Nanobody variants against a DUF4143 domain-containing protein

A glutamate on a helix of the target, a DUF4143 domain-containing protein, meets all three binding loops of the starting nanobody. Beside it runs a strip of small and aliphatic residues, bordered by lysine and arginine side chains.

Target sequence: MTEQPLRTGDASSLHMRLSALSNLLGGVRYRYASEEKLHAVMAGLMREAGHAFEHEYRLDQHNRADFWLDGLVIEVKVDGSIGDAMRQVERYIGLPQVRGVLLAGTPSWASTPLLKRPAFHGKPFHMVRLQRQAL

Starting nanobody: QVQLQESGGGLVQPGGSLRLSCAASGSTFIFLSSGWYRQTPGNQRELVATIVAGGITKYADSLKGRFTISRENAENTVYLQMNSLKPEDTAIYYCKYRVIGNNPKEYDYWGQGTQVTVSS

Predicted structure:
């Protein structure tokens, strides 16, 4: 095994950060009537777990991340197709300030293993299902 | 409104153990975090331990290793296992829940407190 020191911005360090966020956000059942409440629960979880983030962070004139964590984007999807979601992920990955992406979705496709991973220029990508609790 | 029911306090000899429980009931909510705090007369309430949704725990440095916080999701109950108790641990212990209710807003709820007395 090649030993590498953990470096800020390193792909393995970014994977660890994305795994921690994925485990946190995917480990809770969400009860919500609006996307606003879903975002509030996610923000509360991340805040209580000690993560620093911005909500609805403007990356540039055309792009706004649902959550921004020092180079990581969390994109939240409550509907739509995986294809549309992945196109949006690719847009974020194309931005130089974005170093990794977590796609968090309530649709069942968010738990589907990806058999082929798109080329992401070495930038890590994770996907997590946000499980709903009945109202 | 959420109600917290604390239990498990009492009198114990030094070196003994107690397990505090804090059960939440009432209105439905989404759990964000919980914790135990303690207070002695004439002093400010101090943090003992916290637990966040997903299981991350934190402890006051001086208490780590003797006290363990845990949570049972199915019953909305948080526990504080206190081992190797010392007279200095004598205090009123309060539980706190931080939750999101029906509104997209965070709320804190506190228990009434339970007395722990460690007699020398």
């Amino acid at each position: 095994m090649t030993e590498q020191p953990l470096r800020t911005g390193d792909a393995s360090s970014l994977h660890m950060r994305l795994s921690a966020l994925s485990n946190l956000l995917g480990g809770v059942r969400y009860r919500y009537a609006s996307e606003e409440k879903l975002h509030a629960v996610m923000a509360g979880l991340m805040r209580e777990a000690g993560h620093a983030f911005e909500h609805e962070y403007r990356l540039d004139q055309h792009n706004r991340a649902d959550f921004w964590l020092d180079g990581l984007v969390i994109e939240v999807k409550v509907d739509g197709s995986i294809g549309d979601a992945m196109r949006q992920v690719e847009r974020y990955i194309g931005l130089p300030q974005v170093r990794g992406v977590l796609l968090a979705g309530t649709p069942s496709w968010a738990s589907t293993p990806l058999l082929k991973r798109p080329a992401f220029h070495g930038k890590p990508f994770h996907m997590v299902r946000l499980q709903r609790q009945a109202l | 409104q959420v109600q917290l029911q604390e239990s498990g306090g009492g009198l114990v000899q030094p070196g003994g153990s107690l397990r505090l429980s804090c059960a939440a009931s009432g209105s439905t909510f989404i759990f964000l975090s919980s914790g135990w705090y303690r207070q002695t007369p004439g002093n400010q309430r101090e943090l003992v331990a916290t637990i966040v949704a997903g299981g991350i725990t934190k402890y006051a440095d001086s208490l780590k290793g003797r006290f363990t916080i845990s949570r049972e999701n199915a019953e909305n109950t948080v526990y504080l296992q206190m081992n190797s108790l010392k007279p200095e641990d004598t205090a009123i212990y309060y539980c706190k829940y931080r939750v999101i209710g029906n509104n997209p807003k965070e709320y804190d709820y506190w228990g009434q407190g339970t007395q722990v007395t460690v007699s020398s």

All structures and outcomes here are computed, not measured, with each effect inferred by comparing predicted interfaces. Residues are numbered sequentially along each chain, not by an antibody scheme.

The glutamate is target Glu48, contacted by nanobody Ser33 in CDR1, Val52 in CDR2 and Arg98 in CDR3. The strip comprises target Ala40, Val41, Gly44 and Leu45. Every edit is to the nanobody, and each variant is built on and compared with the best design so far.

1. Ala53Ile+Asn102Gln. Ala53 in CDR2 grazes target Leu24, Val28 and Leu45, and Asn102 in CDR3 just reaches target Lys37. The pair appears to impair predicted binding severely and is dropped. Ile53 rests against target Val28 and Leu45, while Gln102 remains marginal. Nanobody Leu32 trades target Leu45 for Val41, Val52 leaves target Glu48, and Thr28 loses its hydrogen bond to target Arg31. The bulkier isoleucine may displace its neighbours, though neither edit is tested alone.

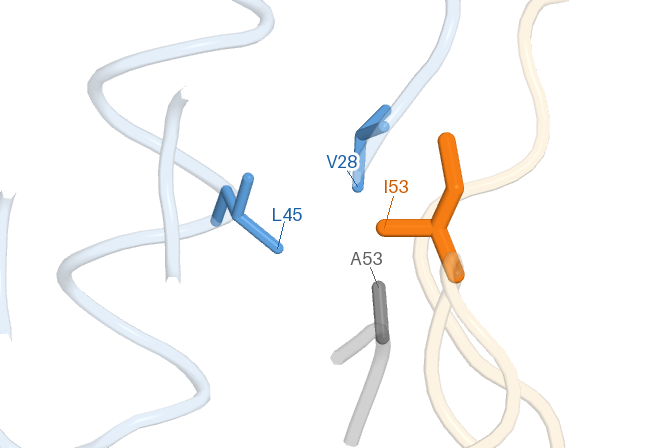
Ala53Ile beside target Val28 and Leu45, with the old side chain in gray, the new one in orange and target residues in blue. The close-ups each come from a single predicted structure, whose polar contacts are dashed; a bond that most other predictions lack is treated as absent in the text.

2. Pro104Gly. The proline ring in CDR3 lies against target Glu36 and Lys37. Taken alone, this variant is predicted to bind less tightly than the best design so far, and it is set aside. Gly104 has no lasting contact. Nanobody Gly101 also loses its backbone hydrogen bond to target Lys37, Ile100 leaves target Ala40, and Ile30 leaves target Arg31. Proline probably supplies both a contact surface and the stiffness that positions the loop.

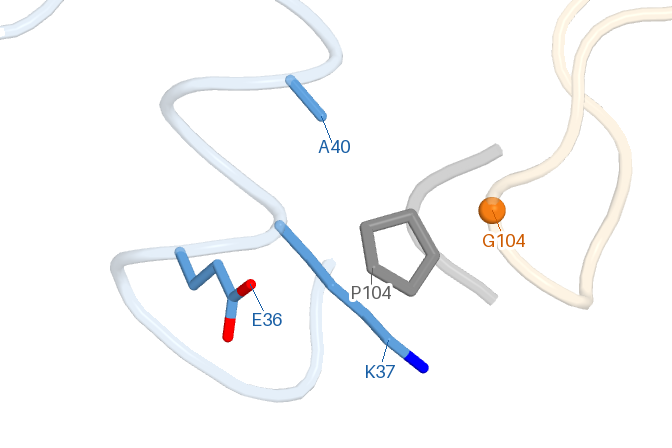
Pro104Gly with target Glu36, Lys37 and Ala40.

3. Thr28Asn+Leu32Ser. In CDR1, Thr28 hydrogen-bonds to target Arg31, and Leu32 covers target Gly44 and Leu45. With these edits, modelled binding suffers badly, and neither is kept. The variant cannot be placed reliably on the target, so its contacts are unknown. A small polar serine plausibly leaves the nonpolar strip uncovered, but Asn28 may contribute too.

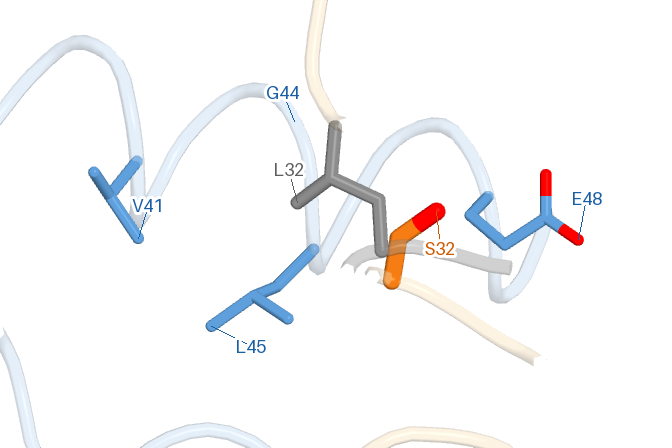
Leu32Ser with target Val41, Gly44, Leu45 and Glu48.

4. Ser33Lys+Pro104Gly. Ser33 touches and hydrogen-bonds to target Glu48, while Pro104 rests on target Glu36 and Lys37. Honestly, this variant looks like a step backward in the prediction, and it is dropped. Lys33 forms a salt bridge with target Glu48, but Gly104 only brushes target Lys37, and the same contacts disappear elsewhere as with Pro104Gly alone. The new charge pair apparently cannot make up for the missing proline.

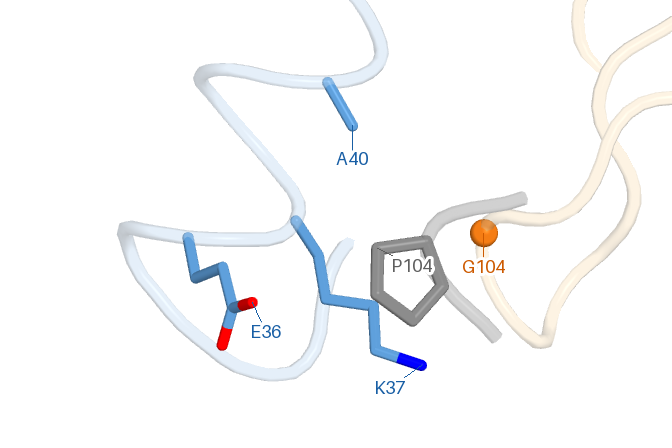
The Pro104Gly edit of this pair, with target Glu36, Lys37 and Ala40.

5. Thr28Glu+Glu106Trp. Thr28 hydrogen-bonds to target Arg31, and Glu106 in CDR3 forms a salt bridge with target Arg47, close to the like charge of target Glu48. The pair appears to weaken computed binding and is not kept. Glu28 pairs with target Arg31. Trp106 lies over target Ala43, Gly44 and Arg47 and hydrogen-bonds to the backbone of target Ala40, while nanobody Lys58 bonds to the backbone of target Ala49. These gains do not explain the result; the lost salt bridge may outweigh them.

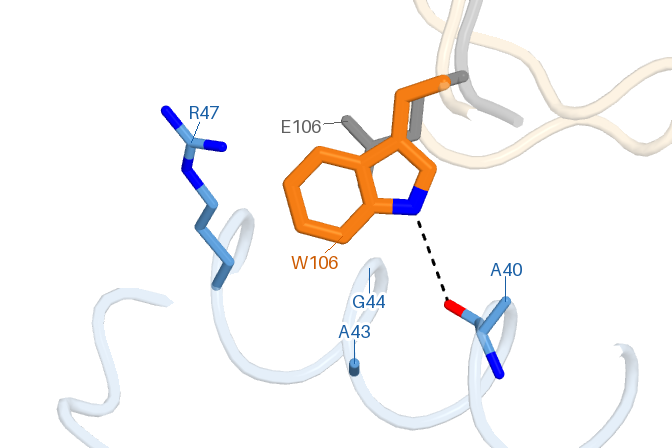
Glu106Trp with target Ala40, Ala43, Gly44 and Arg47.

6. Arg98His. Arg98 lies along target Glu48 and forms a salt bridge with it. On its own, the edit is expected to loosen binding, so arginine stays. His98 still touches the glutamate, but the salt bridge is gone and the nanobody shifts. Its Leu32 now meets target Glu48, while its Ile30, Ile100 and Gly101 lose contacts with target Arg31, Ala40 and Lys37, respectively. Histidine, shorter and mostly neutral, seems unable to anchor the pose as arginine does.

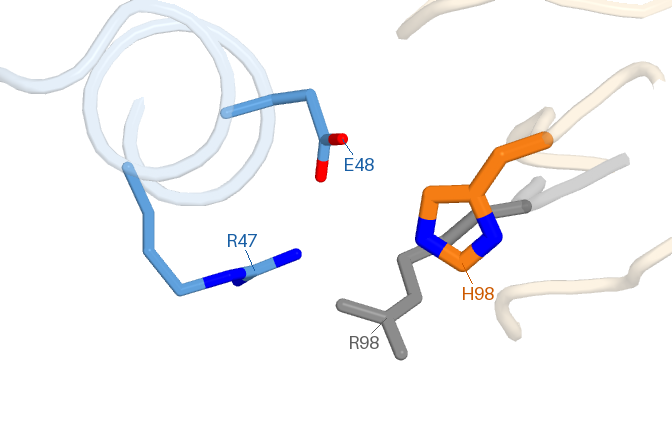
Arg98His with target Arg47 and Glu48.

7. Ile30Tyr+Arg98Asn. Ile30 in CDR1 sits against target Arg31 and Val41, and Arg98 pairs with target Glu48. As for this combination, predicted binding suffers heavily, and it is dropped. No dependable docked arrangement emerges. Losing the positive charge is a likely cost, as with histidine, and the large tyrosine ring may add crowding.

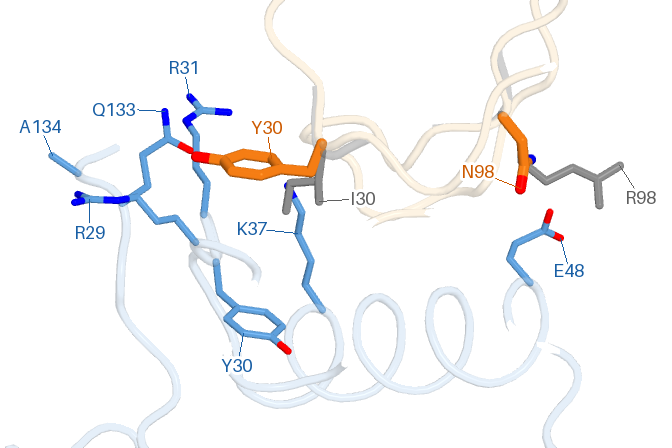
Ile30Tyr+Arg98Asn laid onto the earlier design's pose, with target residues including Arg31, Lys37 and Glu48.

8. Arg98Leu+Gly101Pro. Arg98 supplies the salt bridge to target Glu48, and the backbone of Gly101 in CDR3 hydrogen-bonds to target Lys37. Frankly, the modelled variant looks like a large step backward, so the starting nanobody remains the best design so far. Its placement is too uncertain to read contacts from. Leucine cannot pair with a charge, and proline restricts the backbone and removes its amide hydrogen, so either edit could be responsible.

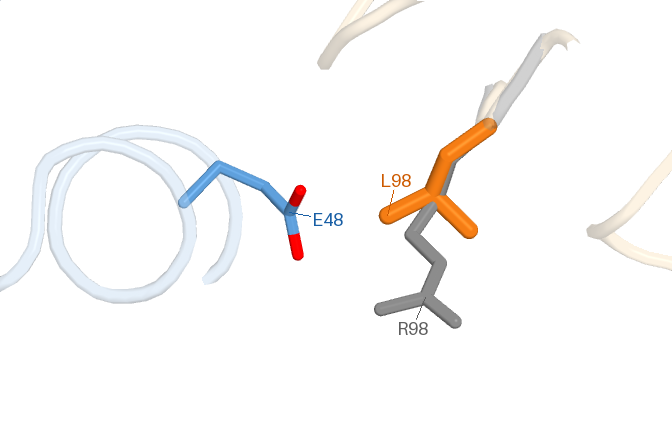
Arg98Leu laid onto the earlier design's pose, with target Glu48.

9. Thr28Ser+Asn103Asp. Thr28 hydrogen-bonds to target Arg31, and Asn103 in CDR3 skims target Lys37. The pair appears to improve predicted binding, and both edits are carried forward. Ser28 keeps the hydrogen bond, while Asp103 has no persistent partner, so the contacts offer no clear explanation. A longer-range attraction between the aspartate and target Lys37 is possible, but neither edit can be credited alone.

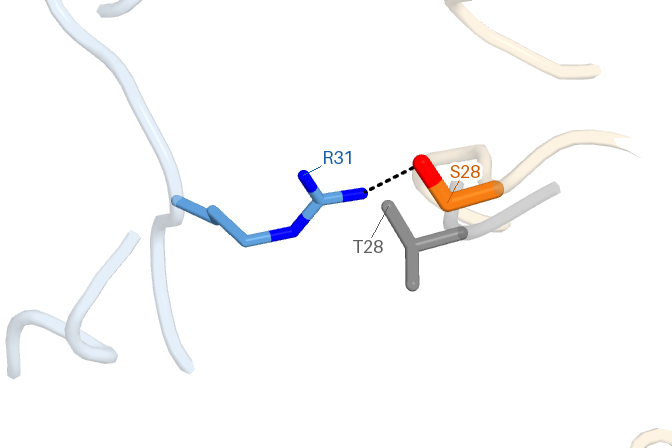
Thr28Ser with target Arg31.

10. Ile56Ala. Ile56 in CDR2 makes only glancing contact with target Leu24 and Ala49. Taken alone, the variant is computed to bind less tightly than the best design so far, and isoleucine is retained. Ala56 makes no steady contact, and over in CDR3, Ile100 leaves target Ala40 and Gly101 loses its bond to target Lys37. Even a peripheral side chain may help set the angle at which the nanobody sits.

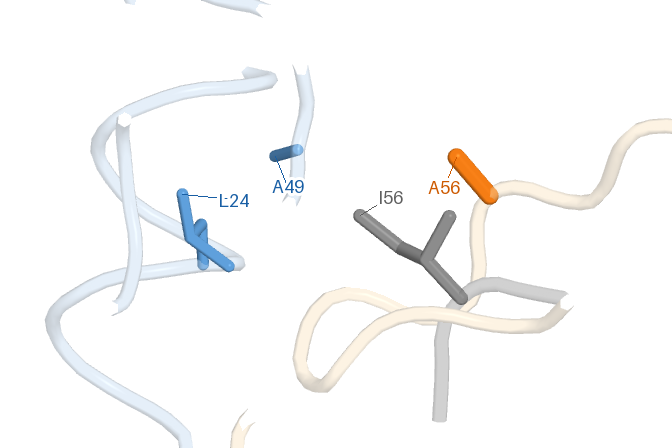
Ile56Ala with target Leu24 and Ala49.

11. Ile30Ser. Ile30 leans on target Arg31 and Val41, where the nonpolar strip meets its charged border. With this edit, modelled binding improves, and the variant becomes the best design so far. Ser30 still touches target Val41 but no longer lies against Arg31, and nanobody Ile100 gains contact with target Lys37. A small polar residue may suit this border better and give CDR3 room to settle.

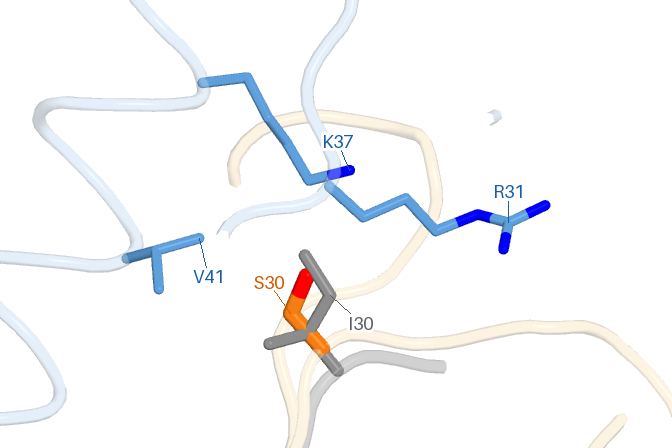
Ile30Ser with target Arg31, Lys37 and Val41.

12. Leu32Glu. Leu32 covers target Gly44 and Leu45. The edit appears to impair predicted binding greatly and is discarded. No trustworthy complex is obtained. The likely problem is burying a carboxylate against a nonpolar surface, close to the negative charge of target Glu48.

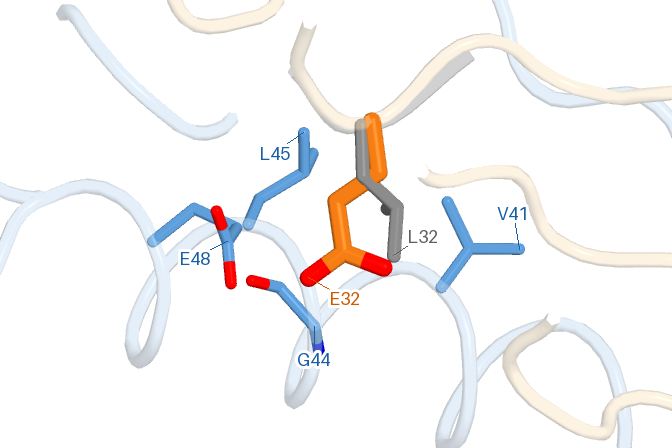
Leu32Glu laid onto the earlier design's pose, with target Val41, Gly44, Leu45 and Glu48.

13. Ser33Arg+Gly54Ile. Ser33 hydrogen-bonds to target Glu48, and Gly54 in CDR2 scarcely reaches target Gly27 and Val28. Taken together, the edits are expected to give looser binding than the best design so far, and neither is kept. Arg33 forms a salt bridge with target Glu48, and Ile54 covers target Leu24, Gly27 and Val28. Nanobody Ser30 and Pro104 gain contacts too, but Val52 and Arg98 lose their packing against target Glu48. A long side chain at position 33 may crowd those partners, or Ile54 may prop CDR2 out of place.

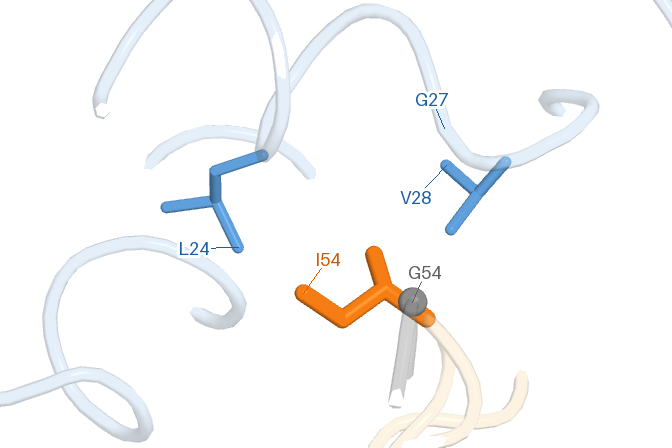
Gly54Ile with target Leu24, Gly27 and Val28.

14. Phe31Ser+Pro104Gln. Phe31 in CDR1 lightly touches target Leu45, and Pro104 rests on target Glu36 and Lys37. Honestly, this looks like a setback for predicted binding, and the pair is dropped. Ser31 keeps the light touch, Gln104 keeps the proline's partners and adds target Ala40, and nanobody Val52 gains contact with target Ala49. The contacts do not account for the loss, which may reflect a role for proline or phenylalanine in shaping its loop.

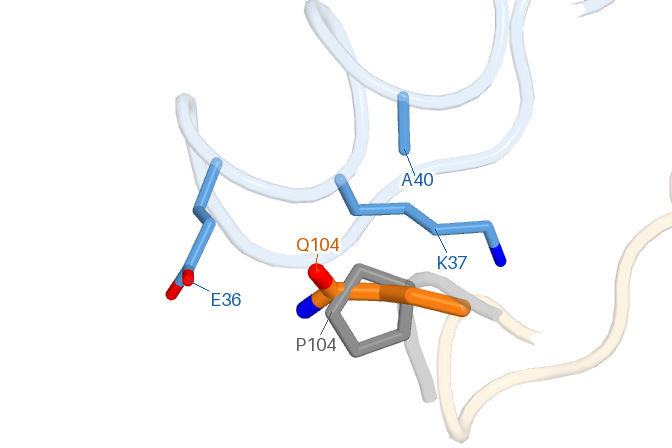
Pro104Gln with target Glu36, Lys37 and Ala40.

15. Ile100Val+Asn102Asp. In CDR3, Ile100 sits on target Lys37, Ala40 and Val41, while Asn102 only grazes that lysine. For this pair, computed binding improves, and both edits are carried forward. Val100 keeps the same partners, Asp102 forms a salt bridge with target Lys37, and nanobody Pro104 gains contact with target Ala40. The charge pair is a plausible cause, but the smaller valine may also let the loop sit closer.

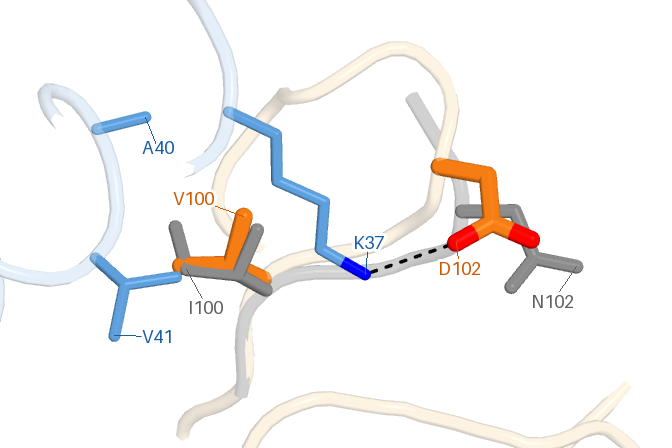
Ile100Val+Asn102Asp with target Lys37, Ala40 and Val41.

16. Leu32Phe+Lys58Leu. Leu32 now covers target Val41, Gly44 and Leu45, and Lys58 in CDR2 has no regular target partner. Frankly, the prediction looks like a major step backward, and the variant is dropped. Its position on the target is unresolved. Phenylalanine may be too bulky for the space leucine fills, although an effect of Leu58 cannot be excluded.

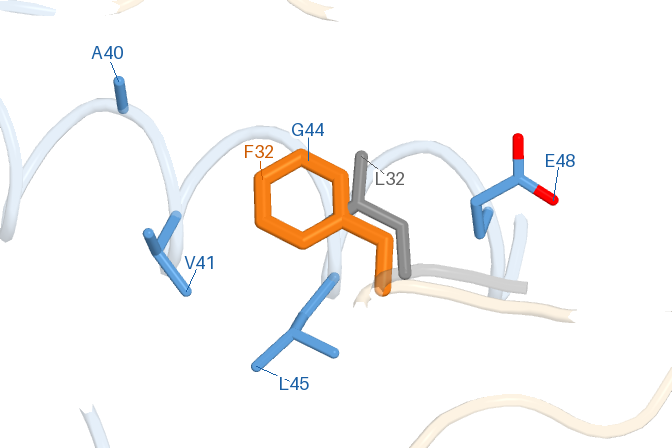
Leu32Phe with target Ala40, Val41, Gly44, Leu45 and Glu48.

The best design overall is variant 15, which carries Thr28Ser+Ile30Ser+Ile100Val+Asn102Asp+Asn103Asp. It is predicted to bind far better than the starting nanobody, and its interface is modelled with confidence.

Final nanobody: QVQLQESGGGLVQPGGSLRLSCAASGSSFSFLSSGWYRQTPGNQRELVATIVAGGITKYADSLKGRFTISRENAENTVYLQMNSLKPEDTAIYYCKYRVVGDDPKEYDYWGQGTQVTVSS

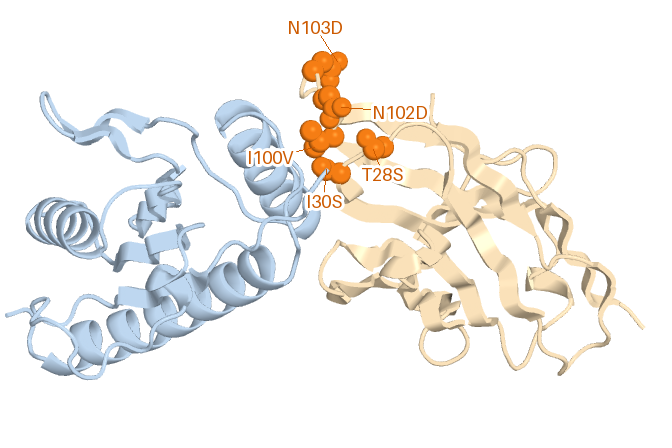
The whole final complex, with the target in pale blue, the nanobody in pale orange and side chains that differ from the start as orange spheres.

Against this target, the predictions favor a compact aliphatic centre surrounded by complementary charges. Nanobody Leu32 and Val100 cover the strip from target Ala40 to Leu45. Around them, nanobody Arg98, Asp102 and Glu106 pair with target Glu48, Lys37 and Arg47, respectively, and nanobody Ser33 and Val52 also hold the glutamate. Proline is preferred at nanobody position 104. A small polar residue suits position 30, where the final serine touches target Val41 and hydrogen-bonds to target Lys37 and the backbone of target Arg31.

The predictions disfavor a negative charge at nanobody position 32, replacing Arg98 or Pro104, and trimming Ile56. Variants with serine or phenylalanine at 32, long basic residues at 33, isoleucine at 53 or 54, or tryptophan at 106 also fare worse, though each carries a second edit. Several of these gain contacts and still lose ground, so the predictions favor modest edits that preserve the central fit over added bulk.